Interviewer: The starting design is an antibody Fv against a STAS domain-containing protein from Rhodobacterales.

The Fv sequence: VH: EVQLVQSGAEVKKPGESLKISCKGSGYSFAFSAVGWVRQMPGKGLEWMGDILPFLEYITYSEKFKVQVTISADKSISTAYLQWSSLKASDTAMYYCARFFEGEGFSGYYGLDYWGQGTLVTVSS VL: DIVMTQTPLSLSVTPGQPASISCRSSQSLLDSDGDNYLHWYLQKPGQSPQLLIYKASNRYSGVPDRFSGSGSGTDFTLKISRVEAEDVGVYYCSQDLNGIITFGQGTKVEIK

The target sequence: MTEPLVLQPKLDLPAAAPLAEALRGRLDGDVVLDGSQVTQIGALCLQVLLSAATSLRSKGHAMSLTNLSDKVVEQLAQMGFSPETLAEGRG

Predicted starting complex, target first:
């Protein structure tokens, strides 16, 4: 059973290093991200998530991104992503 | 232009330490995985391991896991391969190579850019 | 580890003639996403390897269309429709299905 990683509300430029640190302990298995608190996702954090998804997929693991608000889903769509494509490492 | 430039050839004695480098340019080094591949004289290719620099996510081949250390310094776009104690059997060409991600980061599609290689010679 | 077996290990070809190299894996390389995680490289004499074909059948950017890859599961083939002098070198298949990478032994291609 994979314990979800609860994402911070603001995934902006300063959050990229903490996000990477939080992910490091989880990259040897499937990763479930809980986006229930997220209010925004900046470009650098998006790149951290994309690179993690790509690496996990290449190593036979999955990433999933759950519980995003409609507002944040719209933000992702404006950048060319959906929760599904982000979790798969696709644009 | 994507480039991977490796440190120069090394001639070492058994028991010595060594750290060789691979500097990437022309792409986002921190977010692209870099692998190390060994080629012993007259032999084929062997993957040793790889690193995703920003996440410090390292995967080792079981064969090489206790023999080498892989690291990176993303601030200078450089990956490293190091030995604490070289053996004569470590004599080989060592390549670094970047994983090809294709469109949209949908997975790795092999190794598309390779460094020029670093020849390491270990002899008494 | 997944063992990759290439045949033949050496091949002499008259310029302009076709060449075919086989690669067999000890386990299926077909993933649930429908892709085969099998790649082909060429190492020309004195050079670093270069990617030719990724995911069994896709030509990497800049690779001439005389190179083609085919196969699925455990059996894969690289074909060169008309061998040219610049195609001399050692060809390797590789798999990276779960992040553990293994290579075939290589096939040396020479011009006769």
């Amino acid at each position: 059973m994979t314990e979800p990683l609860v994402l911070q509300p603001k995934l902006d430029l300063p959050a990229a290093a903490p996000l990477a640190e939080a992910l490091r302990g989880r990259l040897d298995g499937d990763v479930v991200l809980d986006g229930s608190q997220v209010t925004q996702i900046g470009a650098l954090c998006l790149q951290v998530l994309l690179s993690a998804a790509t690496s996990l997929r290449s190593k036979g693991h999955a990433m999933s991104l759950t519980n995003l608000s409609d507002k944040v889903v719209e933000q992702l769509a404006q950048m060319g992503f959906s929760p599904e494509t982000l979790a798969e490492g696709r644009g | 232009e994507v480039q991977l430039v490796q440190s120069g050839a090394e001639v070492k004695k058994p028991g010595e330490s060594l750290k060789i480098s691979c500097k990437g340019s022309g792409y986002s080094f921190a977010f692209s995985a870099v692998g190390w591949v060994r080629q012993m004289p007259g032999k084929g290719l062997e993957w040793m391991g790889d690193i995703l620099p920003f996440l410090e996510y390292i995967t080792y081949s079981e064969k090489f896991k206790v023999q080498v250390t892989i690291s990176a310094d993303k601030s200078i776009s450089t990956a490293y391969l190091q030995w604490s104690s070289l053996k004569a059997s470590d004599t080989a060409m060592y390549y670094c190579a970047r994983f090809f991600e294709g469109e949209g980061f949908s997975g790795y599609y092999g190794l598309d850019y390779w460094g020029q290689g670093t020849l390491v010679t270990v002899s008494s | 580890d997944i063992v990759m077996t290439q045949t033949p290990l050496s091949l002499s070809v008259t310029p302009g003639q076709p060449a075919s190299i086989s690669c067999r894996s000890s386990q299926s390389l077909l993933d649930s996403d429908g892709d085969n995680y099998l790649h082909w490289y060429l190492q020309k004499p004195g050079q670093s390897p270069q990617l030719l074909i990724y995911k069994a059948s896709n030509r990497y950017s800049g690779v001439p269309d005389r190179f083609s890859g085919s196969g699925s599961g455990t059996d894969f083939t690289l074909k060169i429709s008309r061998v040219e002098a610049e195609d001399v070198g050692v060809y390797y298949c590789s798999q990276d299905l779960n992040g553990i990478i293994t290579f075939g032994q290589g096939t040396k291609v020479e011009i006769k």

How does the antibody sit?

Designer: Mostly against the target's helices. Heavy-chain Phe31 in CDR-H1 and Phe54 and Leu55 in CDR-H2 cover a largely nonpolar surface that includes target Ala20, Leu23, Leu44 and Val48. CDR-H3 lies along target Thr54 to Ser58 and the C-terminal tail. Heavy-chain Asp50, heavy-chain Glu56 and light-chain Asp33 form salt bridges with target Lys59, Arg24 and Arg57, respectively.

Numbering runs sequentially along each chain. All structures and binding effects here are inferred by computation, not observed.

Interviewer: What does heavy-chain E101K do?

Designer: It ranks far worse than the start, our baseline. Glu101 in CDR-H3 has no steady contact with the target, and the lysine variant cannot be placed reliably. Reversing the charge might disturb the loop in this design, but the contacts offer no explanation.

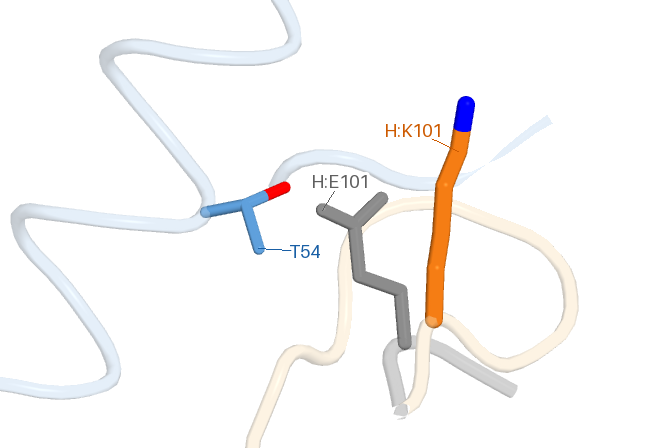
Heavy-chain E101K overlaid on the earlier pose near target Thr54, with the old side chain gray, the new one orange and target residues blue. The close-ups each come from a single predicted structure, whose polar contacts are dashed; the text goes by what most predictions agree on, which may be fewer bonds.

Interviewer: And heavy-chain E56Y, in CDR-H2?

Designer: This mutation is predicted to destabilize the complex greatly. Glu56 lies against target Arg24 and pairs with its charge, which neutral tyrosine cannot do. The new pose is uncertain, but losing that salt bridge is a plausible cause.

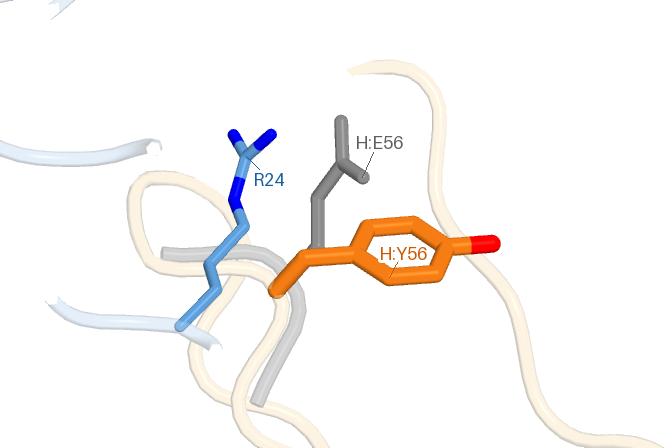
Heavy-chain E56Y beside target Arg24.

Interviewer: What about its neighbor, with heavy-chain Y57F?

Designer: The variant is expected to be a much weaker binder. Tyr57 rests against target Leu27, Ser55 and Lys59 and hydrogen-bonds to the Leu27 backbone. Phenylalanine lacks only the hydroxyl, so that bond probably matters, although there is no dependable pose to inspect.

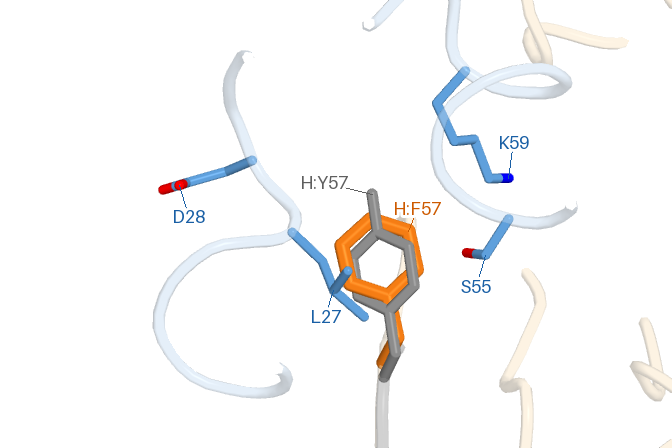
Heavy-chain Y57F with target Leu27, Asp28, Ser55 and Lys59.

Interviewer: How does heavy-chain Y57M compare with the baseline?

Designer: It also ranks far worse, and its placement is unresolved. Flexible methionine offers neither tyrosine's flat ring nor its hydroxyl. Both replacements remove the group that can bond to the target backbone, which suggests nonpolar bulk alone is insufficient here.

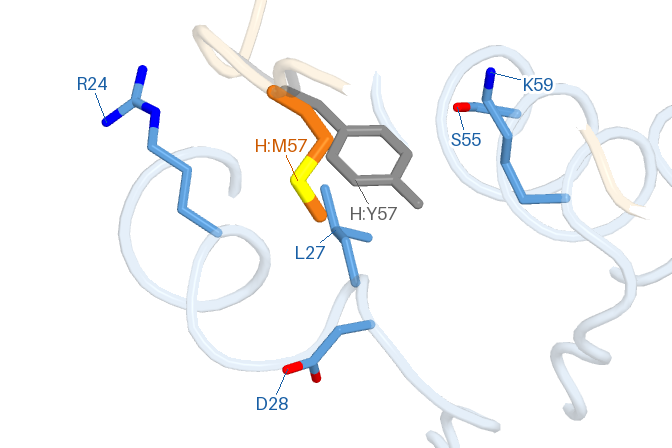
Heavy-chain Y57M overlaid on the earlier pose, with target Arg24, Leu27, Ser55 and Lys59.

Interviewer: What happens with heavy-chain F105Q, in CDR-H3?

Designer: It is predicted to be tolerated, ranking about level, and the baseline stays. Phe105 contacts target Leu50 and Gly89, with backbone hydrogen bonds to Thr54 and Gly89, whereas glutamine only grazes Gly89. Heavy-chain Ser106 trades its bond to target Gly89 for one to Arg57, perhaps compensating. The heavy-chain Glu56 salt bridge also disappears, so its loss alone may not explain E56Y.

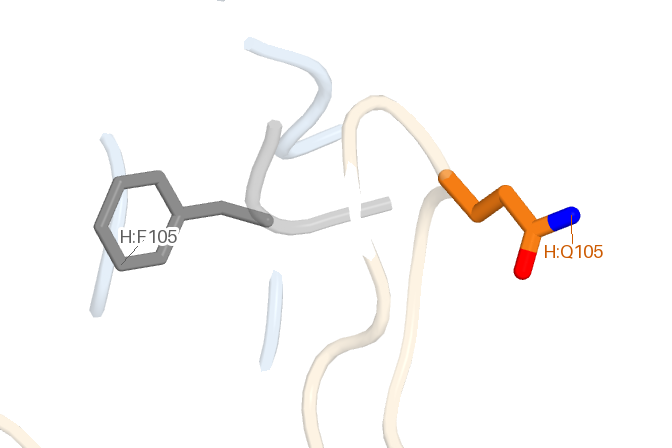
Heavy-chain F105Q, with the old binder overlaid on the new pose.

Interviewer: And heavy-chain F31I?

Designer: It is predicted to be severely damaging. Phe31 spreads across target Leu44, Gln47, Val48 and Ser51 on one helix face. Isoleucine is hydrophobic too, but shorter and branched, and probably cannot cover that surface. Its own contacts remain uncertain.

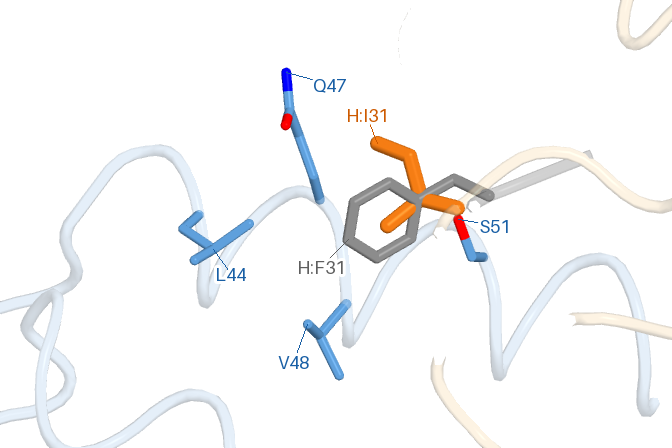
Heavy-chain F31I with target Leu44, Gln47, Val48 and Ser51.

Interviewer: What does light-chain Y37R do?

Designer: It ranks far better and becomes the baseline. Tyr37 in CDR-L1 only brushes target Arg57, and the arginine has no steady target partner. Light-chain Gly99 even loses its backbone hydrogen bond to target Lys59. These contacts do not account for the gain, though an effect on neighboring loops is possible.

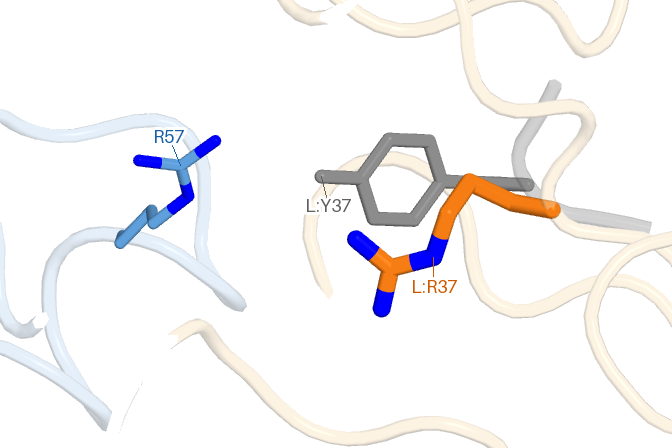
Light-chain Y37R near target Arg57.

Interviewer: With that arginine in place, what about heavy-chain F31N?

Designer: The variant is far inferior by the score and has no trustworthy pose. Small, polar asparagine seems poorly suited to target Leu44 and Val48, where the phenyl ring sits. Together with the isoleucine result, this points to a need for a broad nonpolar side chain.

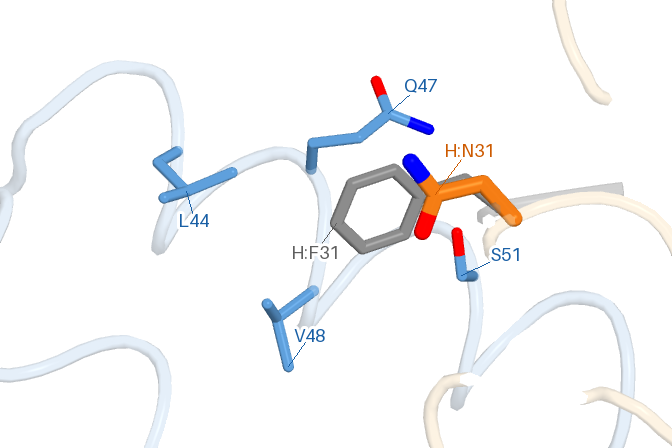
Heavy-chain F31N with target Leu44, Gln47, Val48 and Ser51.

Interviewer: How does heavy-chain G107V fare?

Designer: It is predicted to stabilize the complex and is carried forward. Gly107 in CDR-H3 scarcely reaches target Thr54, while valine nestles against Arg57 and Ser58. Light-chain Arg37 also gains a hydrogen bond to the target Ser58 backbone. Valine may fill spare room and restrain the loop, outweighing the contacts CDR-H2 loses with target Leu23, Arg24 and Ser55.

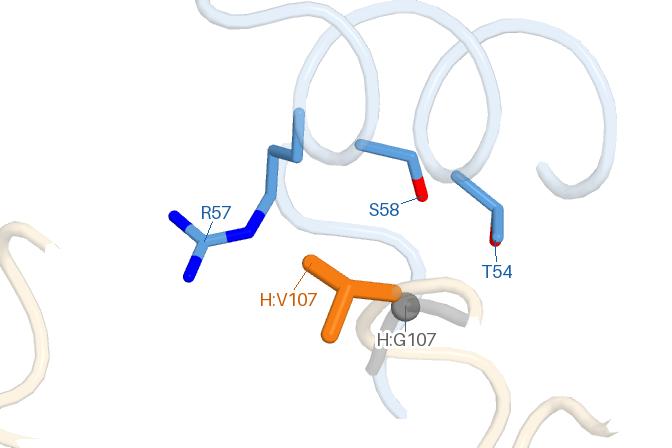
Heavy-chain G107V with target Thr54, Arg57 and Ser58.

Interviewer: And next door, heavy-chain Y108I?

Designer: That ranks far worse than the new baseline. Tyr108 covers target Thr54, Ser55 and Ser58, and its backbone hydrogen-bonds to Ser58. Isoleucine holds none of these contacts, and heavy-chain Val107 loses its packing against target Arg57. A flat ring probably suits this row of small residues better than a branched chain.

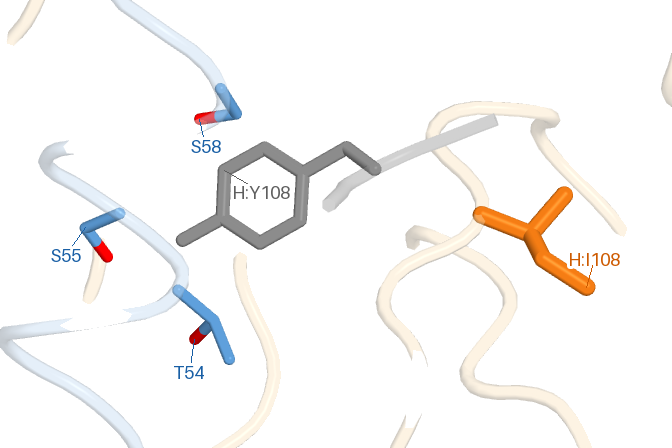
Heavy-chain Y108I with target Thr54, Ser55 and Ser58.

Interviewer: What comes of light-chain N98L, in CDR-L3?

Designer: It ranks about the same and is not kept. Asparagine and leucine both just skim target Ser58, Lys59 and Gly60. With so little contact, exchanging a polar side chain for a nonpolar one apparently matters little.

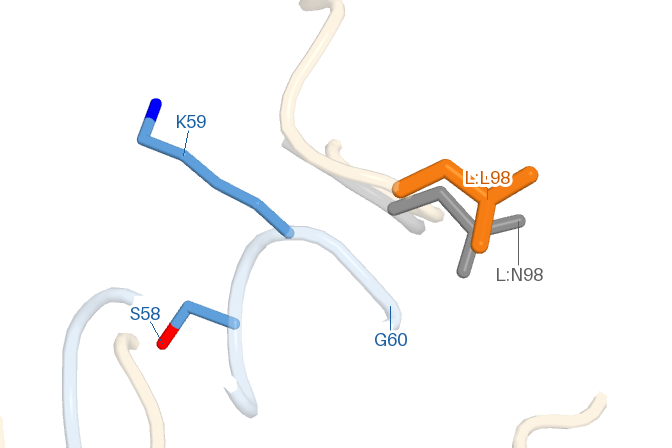
Light-chain N98L near target Ser58, Lys59 and Gly60.

Interviewer: What about heavy-chain L52F?

Designer: It is expected to be a weaker binder. Either side chain at this CDR-H2 position meets target Ser51, so the ring gains no new partner. Around it, heavy-chain Leu55 picks up Ser51 while Phe31 loses it, and heavy-chain Tyr108 loses target Ser55. The extra bulk may crowd its neighbors.

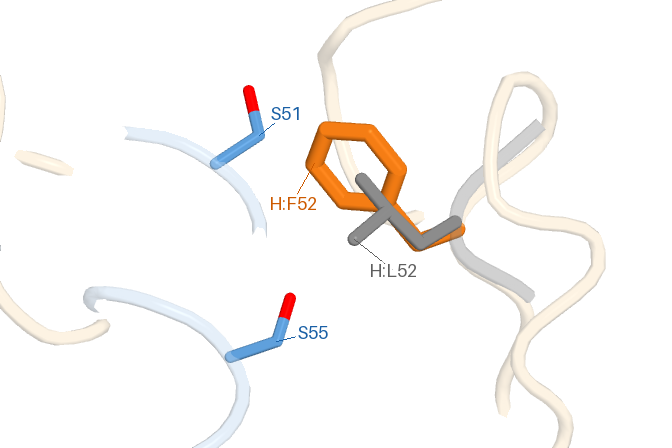
Heavy-chain L52F with target Ser51 and Ser55.

Interviewer: How does the trial of heavy-chain Y108F turn out?

Designer: The mutation is predicted to be highly damaging. Phenylalanine retains the contacts with target Thr54 and Ser58 but loses Ser55. Heavy-chain Glu101 and Phe105 also lose interactions with target Thr54. Since isoleucine fares badly too, the hydroxyl may help seat the ring and its loop, though it has no evident hydrogen bond to the target.

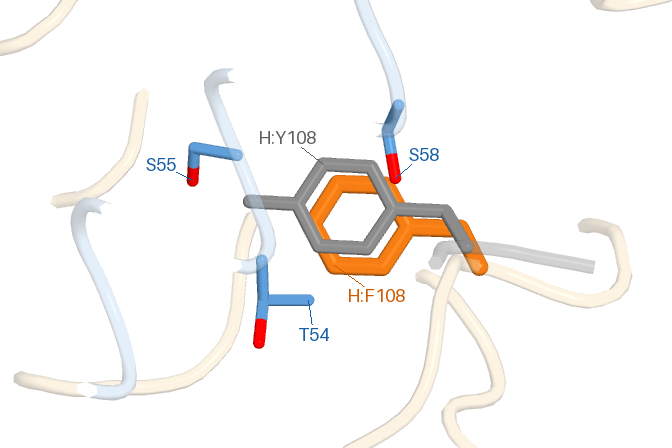
Heavy-chain Y108F with target Thr54, Ser55 and Ser58.

Interviewer: And light-chain R37T?

Designer: It ranks far worse, so arginine stays. Arg37 now hydrogen-bonds to the target Ser58 backbone, while the shorter threonine makes no lasting contact. Heavy-chain Tyr108 also loses its packing with target Ser55 and its bond to Ser58. Arginine may support CDR-H3, which could explain its advantage over tyrosine as well.

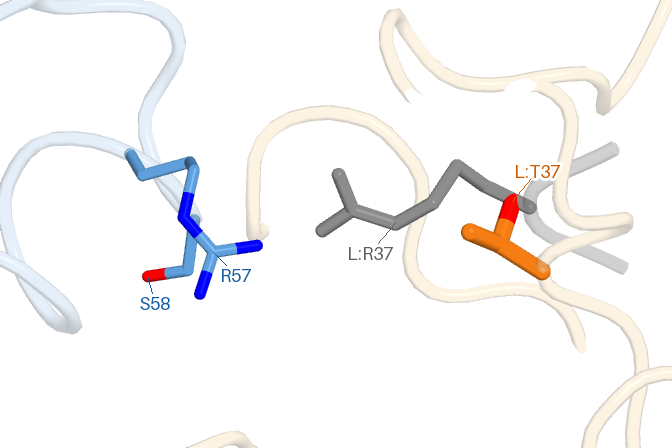
Light-chain R37T near target Arg57 and Ser58.

Interviewer: What does heavy-chain V107Y do?

Designer: It is predicted to destabilize the complex substantially. Valine touches both target Arg57 and Ser58, but tyrosine keeps only Arg57, and the bond from light-chain Arg37 to target Ser58 disappears. With glycine also ranking below valine, the space seems to suit a compact side chain.

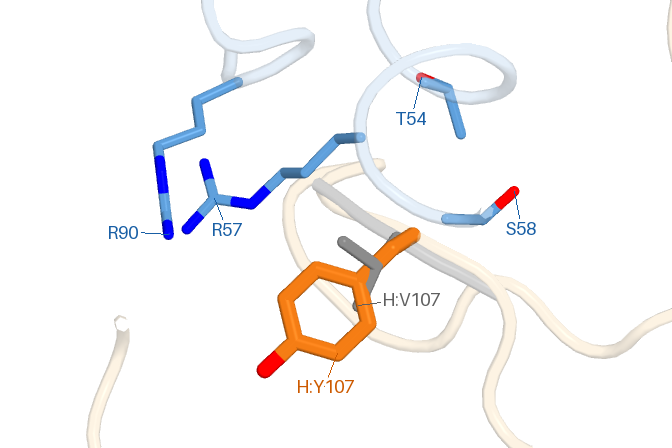
Heavy-chain V107Y with target Thr54, Arg57, Ser58 and Arg90.

Interviewer: What about heavy-chain E101K on the current baseline?

Designer: Here it is superior by the score and is kept. Glu101 by now rests against target Thr54. Lysine preserves that contact and adds hydrogen bonds to Thr54 and the Gly89 backbone, while heavy-chain Phe105 and Ser106 give up their bonds to those residues. Its long side chain can donate to a backbone carbonyl, which charged glutamate cannot.

The same mutation ranks far worse on the starting design, so its benefit appears to depend on light-chain Y37R, heavy-chain G107V or both.

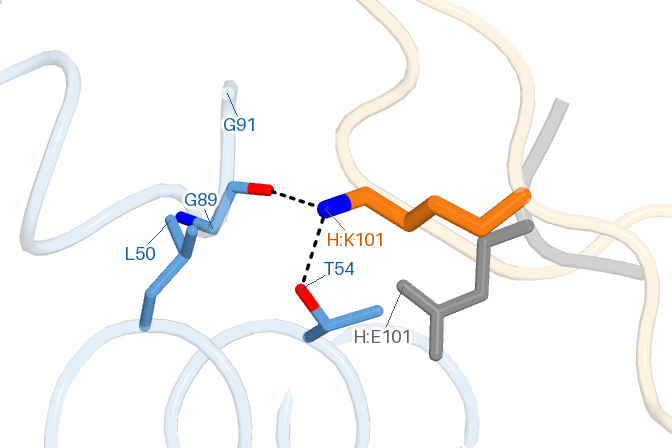
Heavy-chain E101K with target Leu50, Thr54, Gly89 and Gly91.

Interviewer: How does heavy-chain L55V fare?

Designer: This variant is expected to be a far weaker binder. Leu55 reaches a hydrophobic patch of target Leu23, Leu27 and Ala52, while its backbone bonds to Arg24. Valine is one carbon shorter and may fall short of that patch, although its pose is too uncertain to tell.

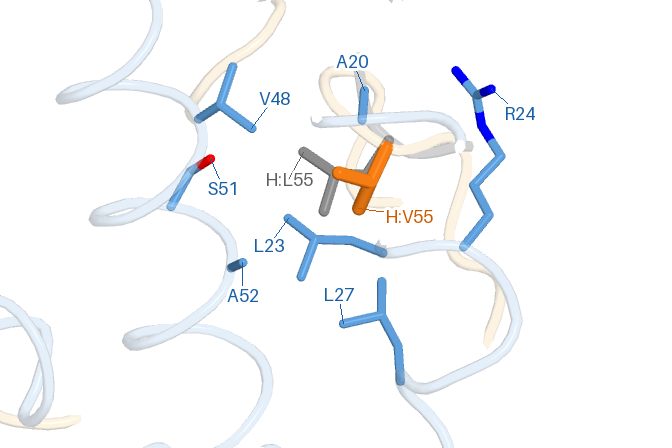
Heavy-chain L55V overlaid on the earlier pose, with target Leu23, Arg24, Leu27 and Ala52.

Interviewer: And heavy-chain F105P?

Designer: It ranks worse and is dropped. In this baseline Phe105 only brushes target Gly89, Arg90 and Gly91, and proline makes similarly faint contact with Arg57 and Arg90. Since glutamine is tolerated in the starting design, the cost may come from proline restricting the backbone more than from losing the aromatic ring.

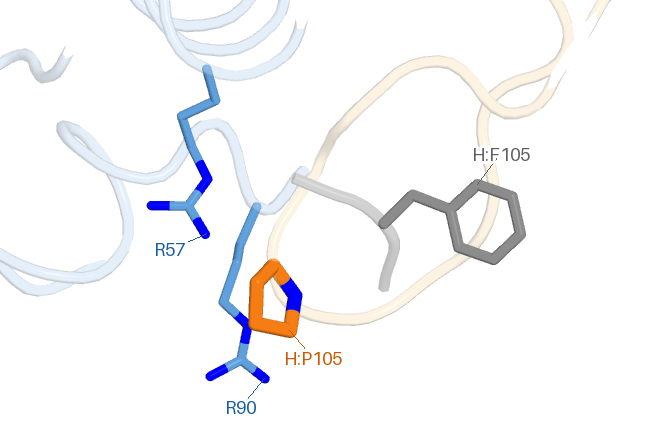
Heavy-chain F105P near target Arg57 and Arg90, with the old binder overlaid on the new pose.

Interviewer: Which design ranks best overall?

Designer: The one with light-chain Y37R and heavy-chain G107V+E101K. It ranks far better than the start, and its interface is predicted with confidence.

Its sequence: VH: EVQLVQSGAEVKKPGESLKISCKGSGYSFAFSAVGWVRQMPGKGLEWMGDILPFLEYITYSEKFKVQVTISADKSISTAYLQWSSLKASDTAMYYCARFFKGEGFSVYYGLDYWGQGTLVTVSS VL: DIVMTQTPLSLSVTPGQPASISCRSSQSLLDSDGDNRLHWYLQKPGQSPQLLIYKASNRYSGVPDRFSGSGSGTDFTLKISRVEAEDVGVYYCSQDLNGIITFGQGTKVEIK

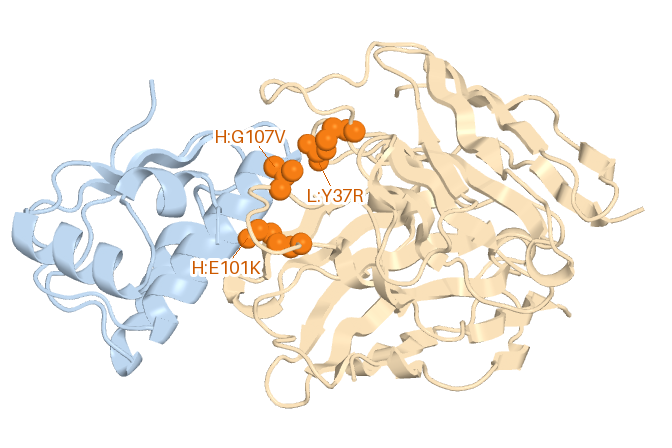
The final complex, with the target pale blue, the binder pale orange and side chains that differ from the start as orange spheres.

Interviewer: What does this target want from a binder?

Designer: On the heavy chain, the predictions favor a broad ring at 31 over target Leu44 and Val48, leucine at 55 for the Leu23 patch, and leucine over phenylalanine at 52. They favor glutamate at 56 beside target Arg24, and tyrosines, hydroxyls included, at 57 and 108.

Near target Ser58, they favor arginine at light-chain 37 and compact valine at heavy-chain 107. With both present, lysine at heavy-chain 101 is predicted to be advantageous, linking target Thr54 to the tail. Heavy-chain Asp50 and light-chain Asp33 keep their modelled salt bridges, though no trial tests them.

Light-chain 98 and heavy-chain 105 each tolerate a change in polarity. The predictions argue against proline at heavy-chain 105, against shortening the hydrophobic anchors, and against putting large rings where leucine or valine already fits.